# Antibody Fv design against the putative HNH nuclease YajD

The target was the putative HNH nuclease YajD from Bacillota: MNLYKTPKWIRKRIVILKRDEYMCRECKRYGKTTAATTVHHVIPVEKDLKLAFVNNNLLSLCASCHDAMHDRITNELTALGSLWVTRLGLSPHLEK

The starting Fv, numbered sequentially along each chain: VH: EVKLLESGGGLVKPGGSLKLSCTASGITKKYDMISWVRQIPEKRLEWVASILTPTRYVYPDSVAGRFTISRDNVRNILYLQMSSLRSEDTALYYCARSPNLSYWGQGTLVTVSS VL: DIVMTQAAFSNPVTLGTSASISCRSTKSLSWGFENVQLYWYLQKPGQSPQLLIYQLSNRYSGVPNRFSSSGSGTDFTLRISRVEAEDVGVYYCAQDVRVPLTFGGGTKLEIK

Predicted complex (target, then binder):
Amino acid sequence: MNLYKTPKWIRKRIVILKRDEYMCRECKRYGKTTAATTVHHVIPVEKDLKLAFVNNNLLSLCASCHDAMHDRITNELTALGSLWVTRLGLSPHLEK
Amino acid sequence: EVKLLESGGGLVKPGGSLKLSCTASGITKKYDMISWVRQIPEKRLEWVASILTPTRYVYPDSVAGRFTISRDNVRNILYLQMSSLRSEDTALYYCARSPNLSYWGQGTLVTVSS
Amino acid sequence: DIVMTQAAFSNPVTLGTSASISCRSTKSLSWGFENVQLYWYLQKPGQSPQLLIYQLSNRYSGVPNRFSSSGSGTDFTLRISRVEAEDVGVYYCAQDVRVPLTFGGGTKLEIK
């Protein structure tokens, strides 16, 4: 798991932060301006490595919203995490 | 098959309180995002609450501070506690499966009247 | 808040012909890279609303392909080809780009 230390990731992270105006995109849904601190993989790297650098799979979040994307106990996507999968067109079948 | 059943509606006076229940079968923890949506008689649909994560709840300004979502995880029941009720809260209250409101219950009627 | 506007009635249609229902929003229903967050629901007489279309153009499971939806910016259209008697009801558009979620006032589909 050295993905996050690679020059490619460091550059991609900056591209995504700039795309998102350095703001948490979940907080923006509530009309709030909150600085992003993390670039989140909407589909986890463990589930599909081919999406690790795909811009549509990357989302700028604050720490609080990032922590809300997975259930702390089960490590599964929360409903909020799954909402972003569908919003970005990554898997329309999550509507089960 | 997911089934949603609302209950707890009734007649209440302004300023009163009421607790609605949404019972769901077939819900997994992965998909237990539920929204409350109310329908003002004959026309309008208005969103009034959602649970986004086990610890994150959201409300519109119209009900913020008066309505509270809670959940009984053992019994798989979602509650909407309503307080300081007003006549404009009169509506048929649905629970619906989020994020896309893909399935709705039959609704429970709340009437707020003097 | 984003206001969603619909006419209260469609033009009456003959069974087997096409119908269109318009919806307009006060703001764009996407933010850059996201899918358009427009939804369509049908409430048949005496029933709860049911999802037809999510995220502009995706039919929900079990919805016939004679239902389609398109649009851009702030103008959206639900199109029903070969209208059937079971399509009678009120059609609501809704947005989920920003909290609060908001619905249009509903458009009643009328058959001649």

All structures and binding effects were predicted from modelled interfaces, not measured.

## 1. Light Tyr60

Changing light tyrosine 60 to lysine seemed to leave predicted affinity intact and was not kept. This CDR-L2 tyrosine had only grazed target Glu95, and lysine made no lasting contact despite its complementary charge.

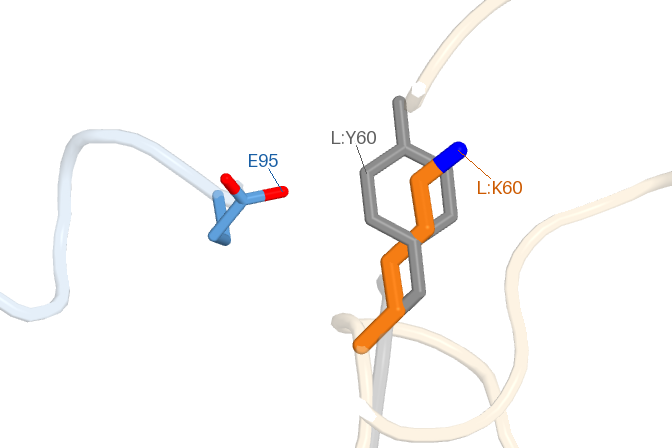
Light tyrosine 60 to lysine near target Glu95, with the old side chain gray, the new one orange and target residues blue. Each close-up shows one of several predicted models, with close polar atoms joined by dashes; a bond that most other predictions lack is treated as absent in the text.

## 2. Heavy Arg56 and light Asp96

Next to the best design so far, the variant changing heavy arginine 56 to lysine and light aspartate 96 to glutamate was predicted to bind worse, and was dropped. In CDR-H2, lysine lay against target Tyr30 instead of hydrogen bonding to Ser64. In CDR-L3, glutamate lost the salt bridge to target Arg29. Both changes preserved charge, so side-chain geometry probably mattered at one or both sites.

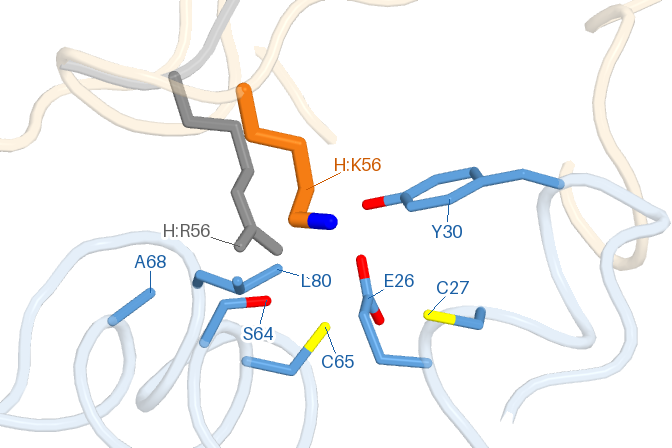
Heavy arginine 56 to lysine, with target residues including Tyr30, Ser64 and Ala68.

## 3. Light Trp31

For light tryptophan 31 to glutamine, predicted binding improved, and the change was kept. The CDR-L1 tryptophan had rested against target Arg25 and Lys28, whereas the new residue hydrogen bonded to Arg25 through its backbone. A smaller, polar residue may have suited this charged helix better.

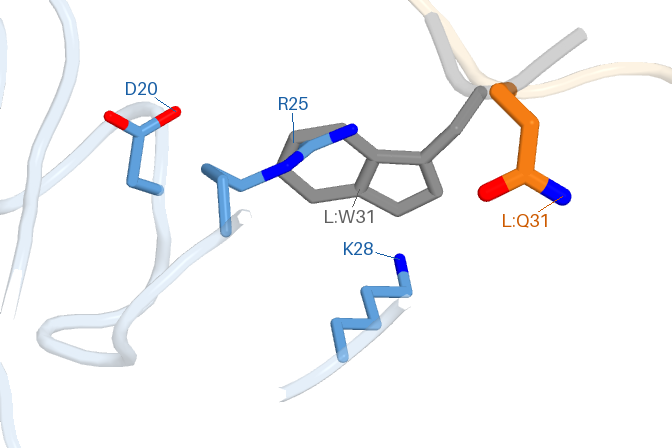
Light tryptophan 31 to glutamine, with target Asp20, Arg25 and Lys28.

## 4. Heavy Asn100 and light Arg98

With heavy asparagine 100 to histidine and light arginine 98 to histidine, computed affinity was neither raised nor lowered, and neither change was kept. The CDR-H3 position traded a hydrogen bond to target Glu95 for packing against Leu94, perhaps an even exchange. Light position 98 remained at the fringe, near target Lys28 and Arg29.

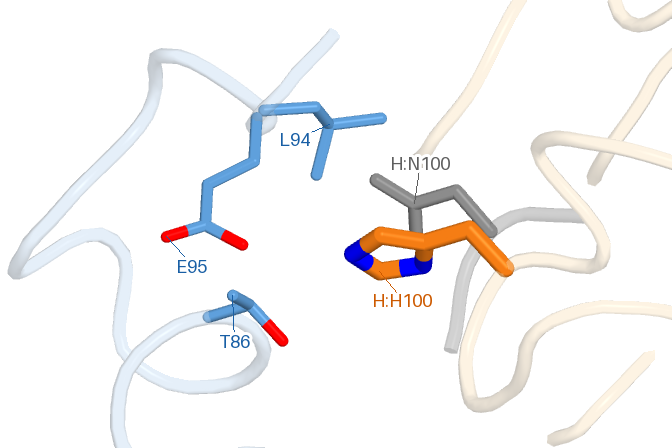
Heavy asparagine 100 to histidine, with target Thr86, Leu94 and Glu95.

## 5. Heavy Tyr31 and Met33

Changing heavy tyrosine 31 to asparagine and heavy methionine 33 to glutamate seemed to enhance predicted affinity, and both CDR-H1 changes were carried forward. Asparagine gave up tyrosine's contacts with target Asp71 but hydrogen bonded to the Leu77 backbone, retaining contact with Thr78 and the backbone pairing with Ala79. Its short amide plausibly fitted closer to this loop. Glutamate lost most of methionine's packing on target Ala79 and Leu83. This variant alone could not apportion the gain.

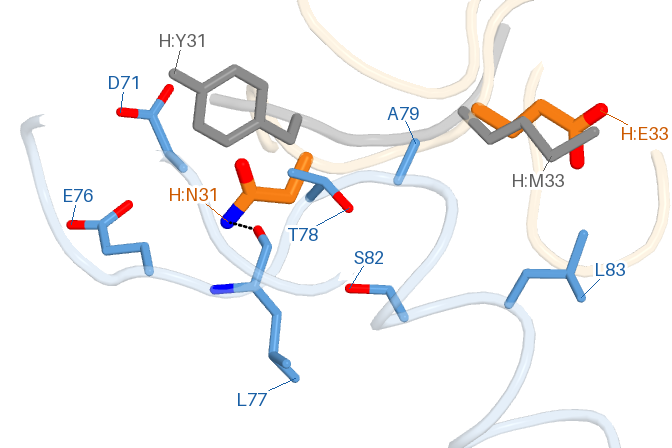
Heavy tyrosine 31 to asparagine and methionine 33 to glutamate, with target residues including Asp71, Leu77, Ala79 and Leu83.

## 6. Light Phe33 and Arg98

The variant changing light phenylalanine 33 to valine and light arginine 98 to serine was predicted to bind far worse than the best design so far, and was discarded. The CDR-L1 ring had packed against target Arg19, Arg25 and Leu88, while valine held none of them. The pose shifted, and heavy Leu52 lost its backbone bonds to target Ala79 and Leu80. Since serine still touched target Arg29, the missing ring was the likelier cause, though it was not tested alone.

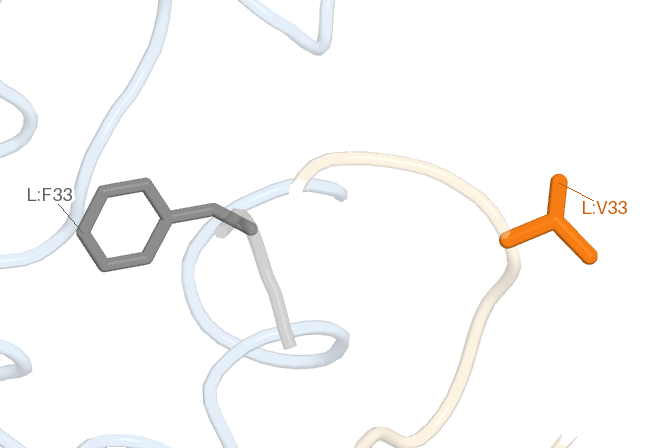
Light phenylalanine 33 to valine, with the old binder laid onto the new pose and no target residue close enough to draw.

## 7. Heavy Asn100 and light Asn35

After heavy asparagine 100 to phenylalanine and light asparagine 35 to lysine, modelled binding improved, and both changes were kept. Phenylalanine replaced the hydrogen bond to target Glu95 with packing on Thr86 and Leu94. In CDR-L1, lysine exchanged a bond to the target Arg87 backbone for packing on Leu88 and Gly89, while light Gln55 picked up a bond to that backbone. Added nonpolar contact may have helped at either site.

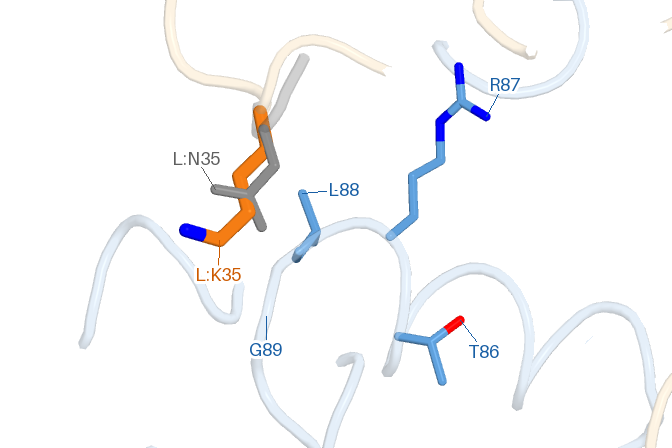
Light asparagine 35 to lysine, with target Thr86, Arg87, Leu88 and Gly89.

## 8. Heavy Phe100 and light Ser61

Changing heavy phenylalanine 100 to tryptophan and light serine 61 to aspartate neither raised nor lowered predicted affinity, so both were set aside. The larger ring kept target Thr86 but lost Leu94. The CDR-L2 serine had only brushed target Lys96, and aspartate formed no salt bridge with it.

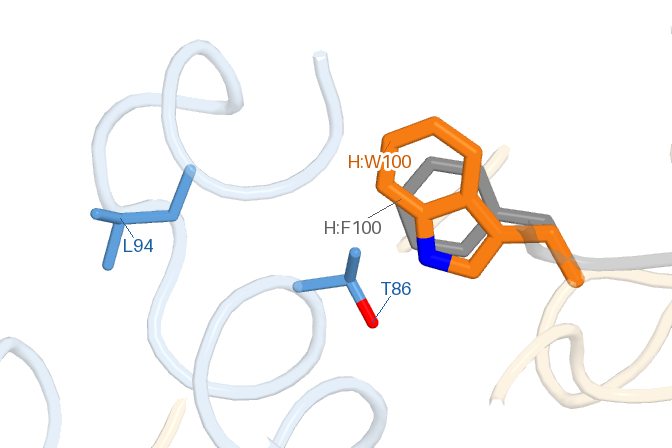
Heavy phenylalanine 100 to tryptophan, with target Thr86 and Leu94.

## 9. Heavy Phe100 and light Val99

Heavy phenylalanine 100 to glutamate with light valine 99 to alanine seemed to diminish predicted affinity and was rejected. Glutamate lost target Leu94, as tryptophan had without penalty, so that loss alone was an unlikely explanation. In CDR-L3, alanine retained the backbone bond to target Arg29 and contact with Tyr30 but no longer packed on Arg29. Heavy Asn31 also lost its hold on target Thr78 and Ala79. The new charge, the smaller side chain or both could have been responsible.

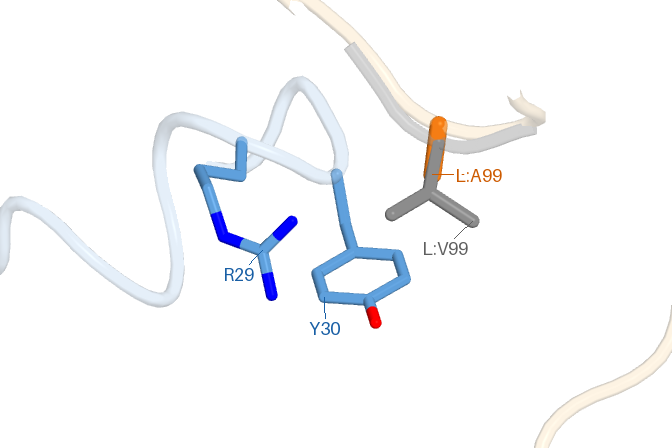
Light valine 99 to alanine, with target Arg29 and Tyr30.

## 10. Light Gln31

The light glutamine 31 to glutamate variant was predicted to bind about as well as the best design so far, and was not adopted. Glutamate kept the backbone bond to target Arg25 and swapped a hydrogen bond to Arg87 for a salt bridge with Lys28. Light Arg98 also came close to that target lysine, and their like charges may have offset any benefit.

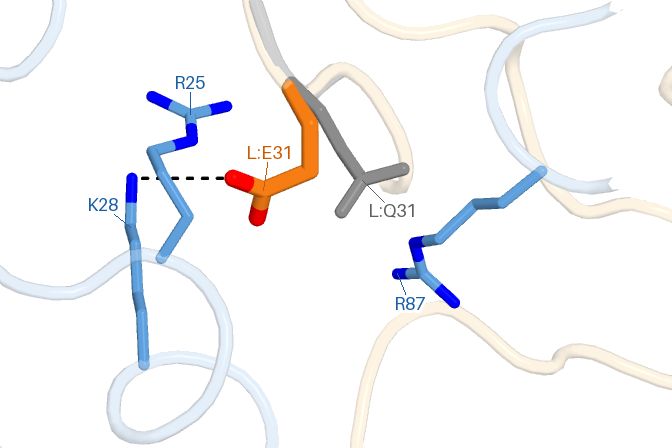
Light glutamine 31 to glutamate, with target Arg25, Lys28 and Arg87.

## 11. Heavy Glu33

When heavy glutamate 33 was changed back to methionine, computed binding held steady, and glutamate stayed. Methionine restored packing on target Ala79 and Leu83 to no evident advantage. This suggested that heavy Asn31 had supplied the gain in variant 5, although the background had since changed.

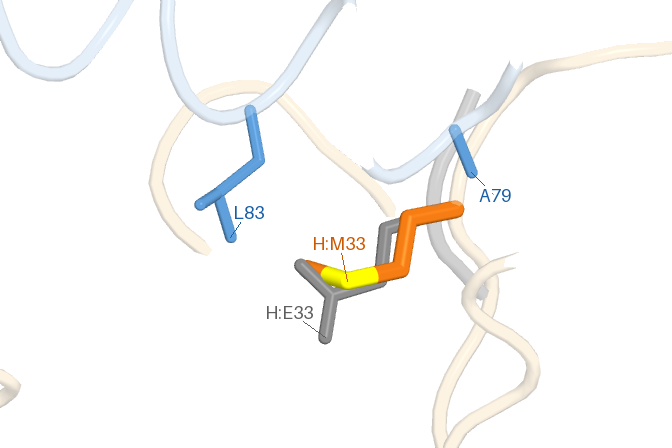
Heavy glutamate 33 to methionine, with target Ala79 and Leu83.

## 12. Heavy Thr53 and light Val97

With heavy threonine 53 to serine and light valine 97 to threonine, predicted affinity was essentially unchanged, and neither was kept. The CDR-H2 serine still touched target Thr78 but, lacking a methyl group, missed Ala68. The CDR-L3 position lost its backbone bond to target Arg87. Both lost contacts appeared dispensable.

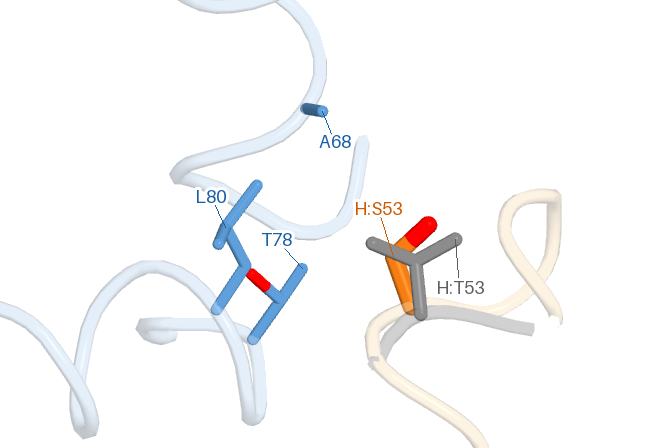
Heavy threonine 53 to serine, with target Ala68, Thr78 and Leu80.

## 13. Light Arg98

Light arginine 98 to lysine seemed to leave modelled affinity intact and was not carried forward. Packing on target Arg29 and Gly31 gave way to a hydrogen bond with the Lys28 backbone. Together with the histidine result, this suggested a tolerant position.

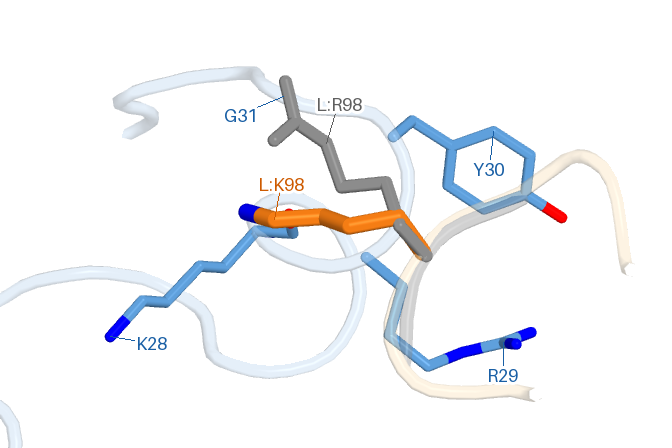
Light arginine 98 to lysine, with target Lys28, Arg29, Tyr30 and Gly31.

## 14. Heavy Val58 and light Val97

Next to the best design so far, the variant changing heavy valine 58 to threonine and light valine 97 to phenylalanine was predicted to bind far worse, and was dropped. Threonine still packed on target Tyr30. Phenylalanine lost the backbone bond to target Arg87, but that loss had been tolerated in variant 12. More tellingly, CDR-H2 loosened: heavy Leu52, Thr53 and Arg56 lost contacts with target Leu80, Ala68 and Ser64, respectively. Either the bulky ring or the new hydroxyl may have disturbed the fit.

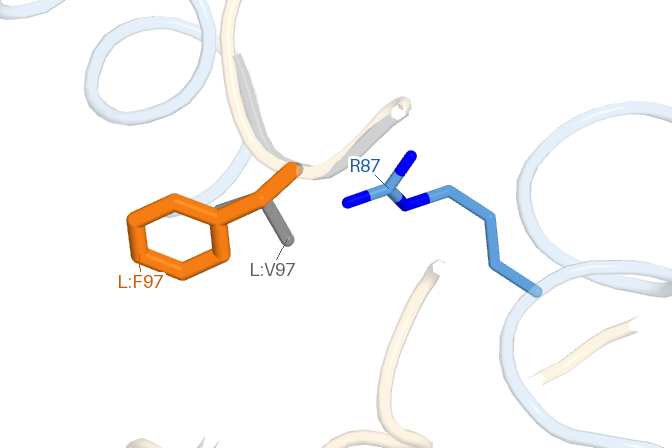
Light valine 97 to phenylalanine, with target Arg87.

## 15. Light Lys35 and Val97

For light lysine 35 to arginine with light valine 97 to threonine, predicted binding held steady, and neither change was kept. Arginine touched target Gly89 but not Leu88. Threonine again gave up the bond to target Arg87 without apparent cost.

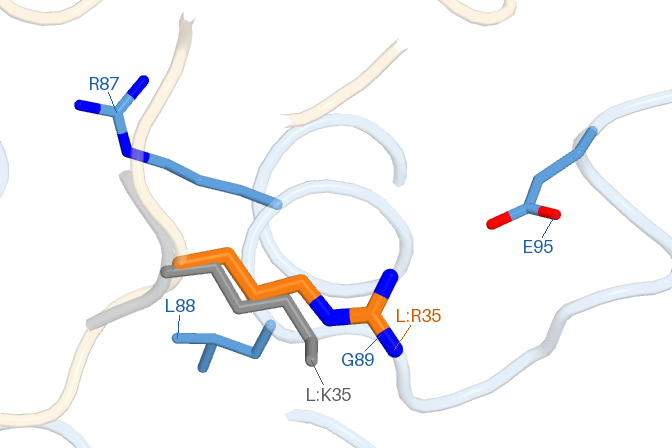
Light lysine 35 to arginine, with target residues including Leu88 and Gly89.

## What the predictions favored

The best design overall was variant 7, which combined heavy Asn31, Glu33 and Phe100 with light Gln31 and Lys35. It was predicted to bind far better than the start, with a confidently modelled interface.

Its sequence was: VH: EVKLLESGGGLVKPGGSLKLSCTASGITKKNDEISWVRQIPEKRLEWVASILTPTRYVYPDSVAGRFTISRDNVRNILYLQMSSLRSEDTALYYCARSPFLSYWGQGTLVTVSS VL: DIVMTQAAFSNPVTLGTSASISCRSTKSLSQGFEKVQLYWYLQKPGQSPQLLIYQLSNRYSGVPNRFSSSGSGTDFTLRISRVEAEDVGVYYCAQDVRVPLTFGGGTKLEIK

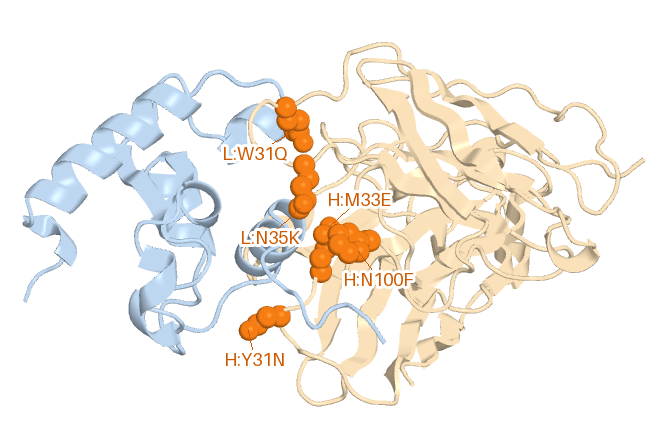
The final complex, with the target pale blue, the binder pale orange and side chains that differ from the start as orange spheres.

On the heavy chain, the predictions favored backbone pairing of Asn31 and Leu52 with the target's Ala79–Leu80 segment, a short amide at 31, arginine at 56 reaching target Ser64, and an aromatic ring at 100 against target Thr86 and Leu94.

On the light chain, they favored glutamine or glutamate at 31, phenylalanine at 33 against target Arg19, Arg25 and Leu88, lysine or arginine at 35, and valine at 99 against target Arg29 and Tyr30. Target Arg87 was a hub, held by a salt bridge from light Glu34 and hydrogen bonds from light Gln31, Gln37, Gln55 and the backbone of Asp96 and Val97. Heavy 33 and 53 and light 60, 61 and 98 appeared more forgiving.

The changes to avoid were all tested in pairs, so individual blame remained uncertain. The predictions most strongly disfavored the pairs that shrank light Phe33 or put a ring at light 97 alongside threonine at heavy 58, both of which disrupted CDR-H2's backbone pairing with the target. They also disfavored lysine at heavy 56 with glutamate at light 96, and glutamate at heavy 100 with alanine at light 99.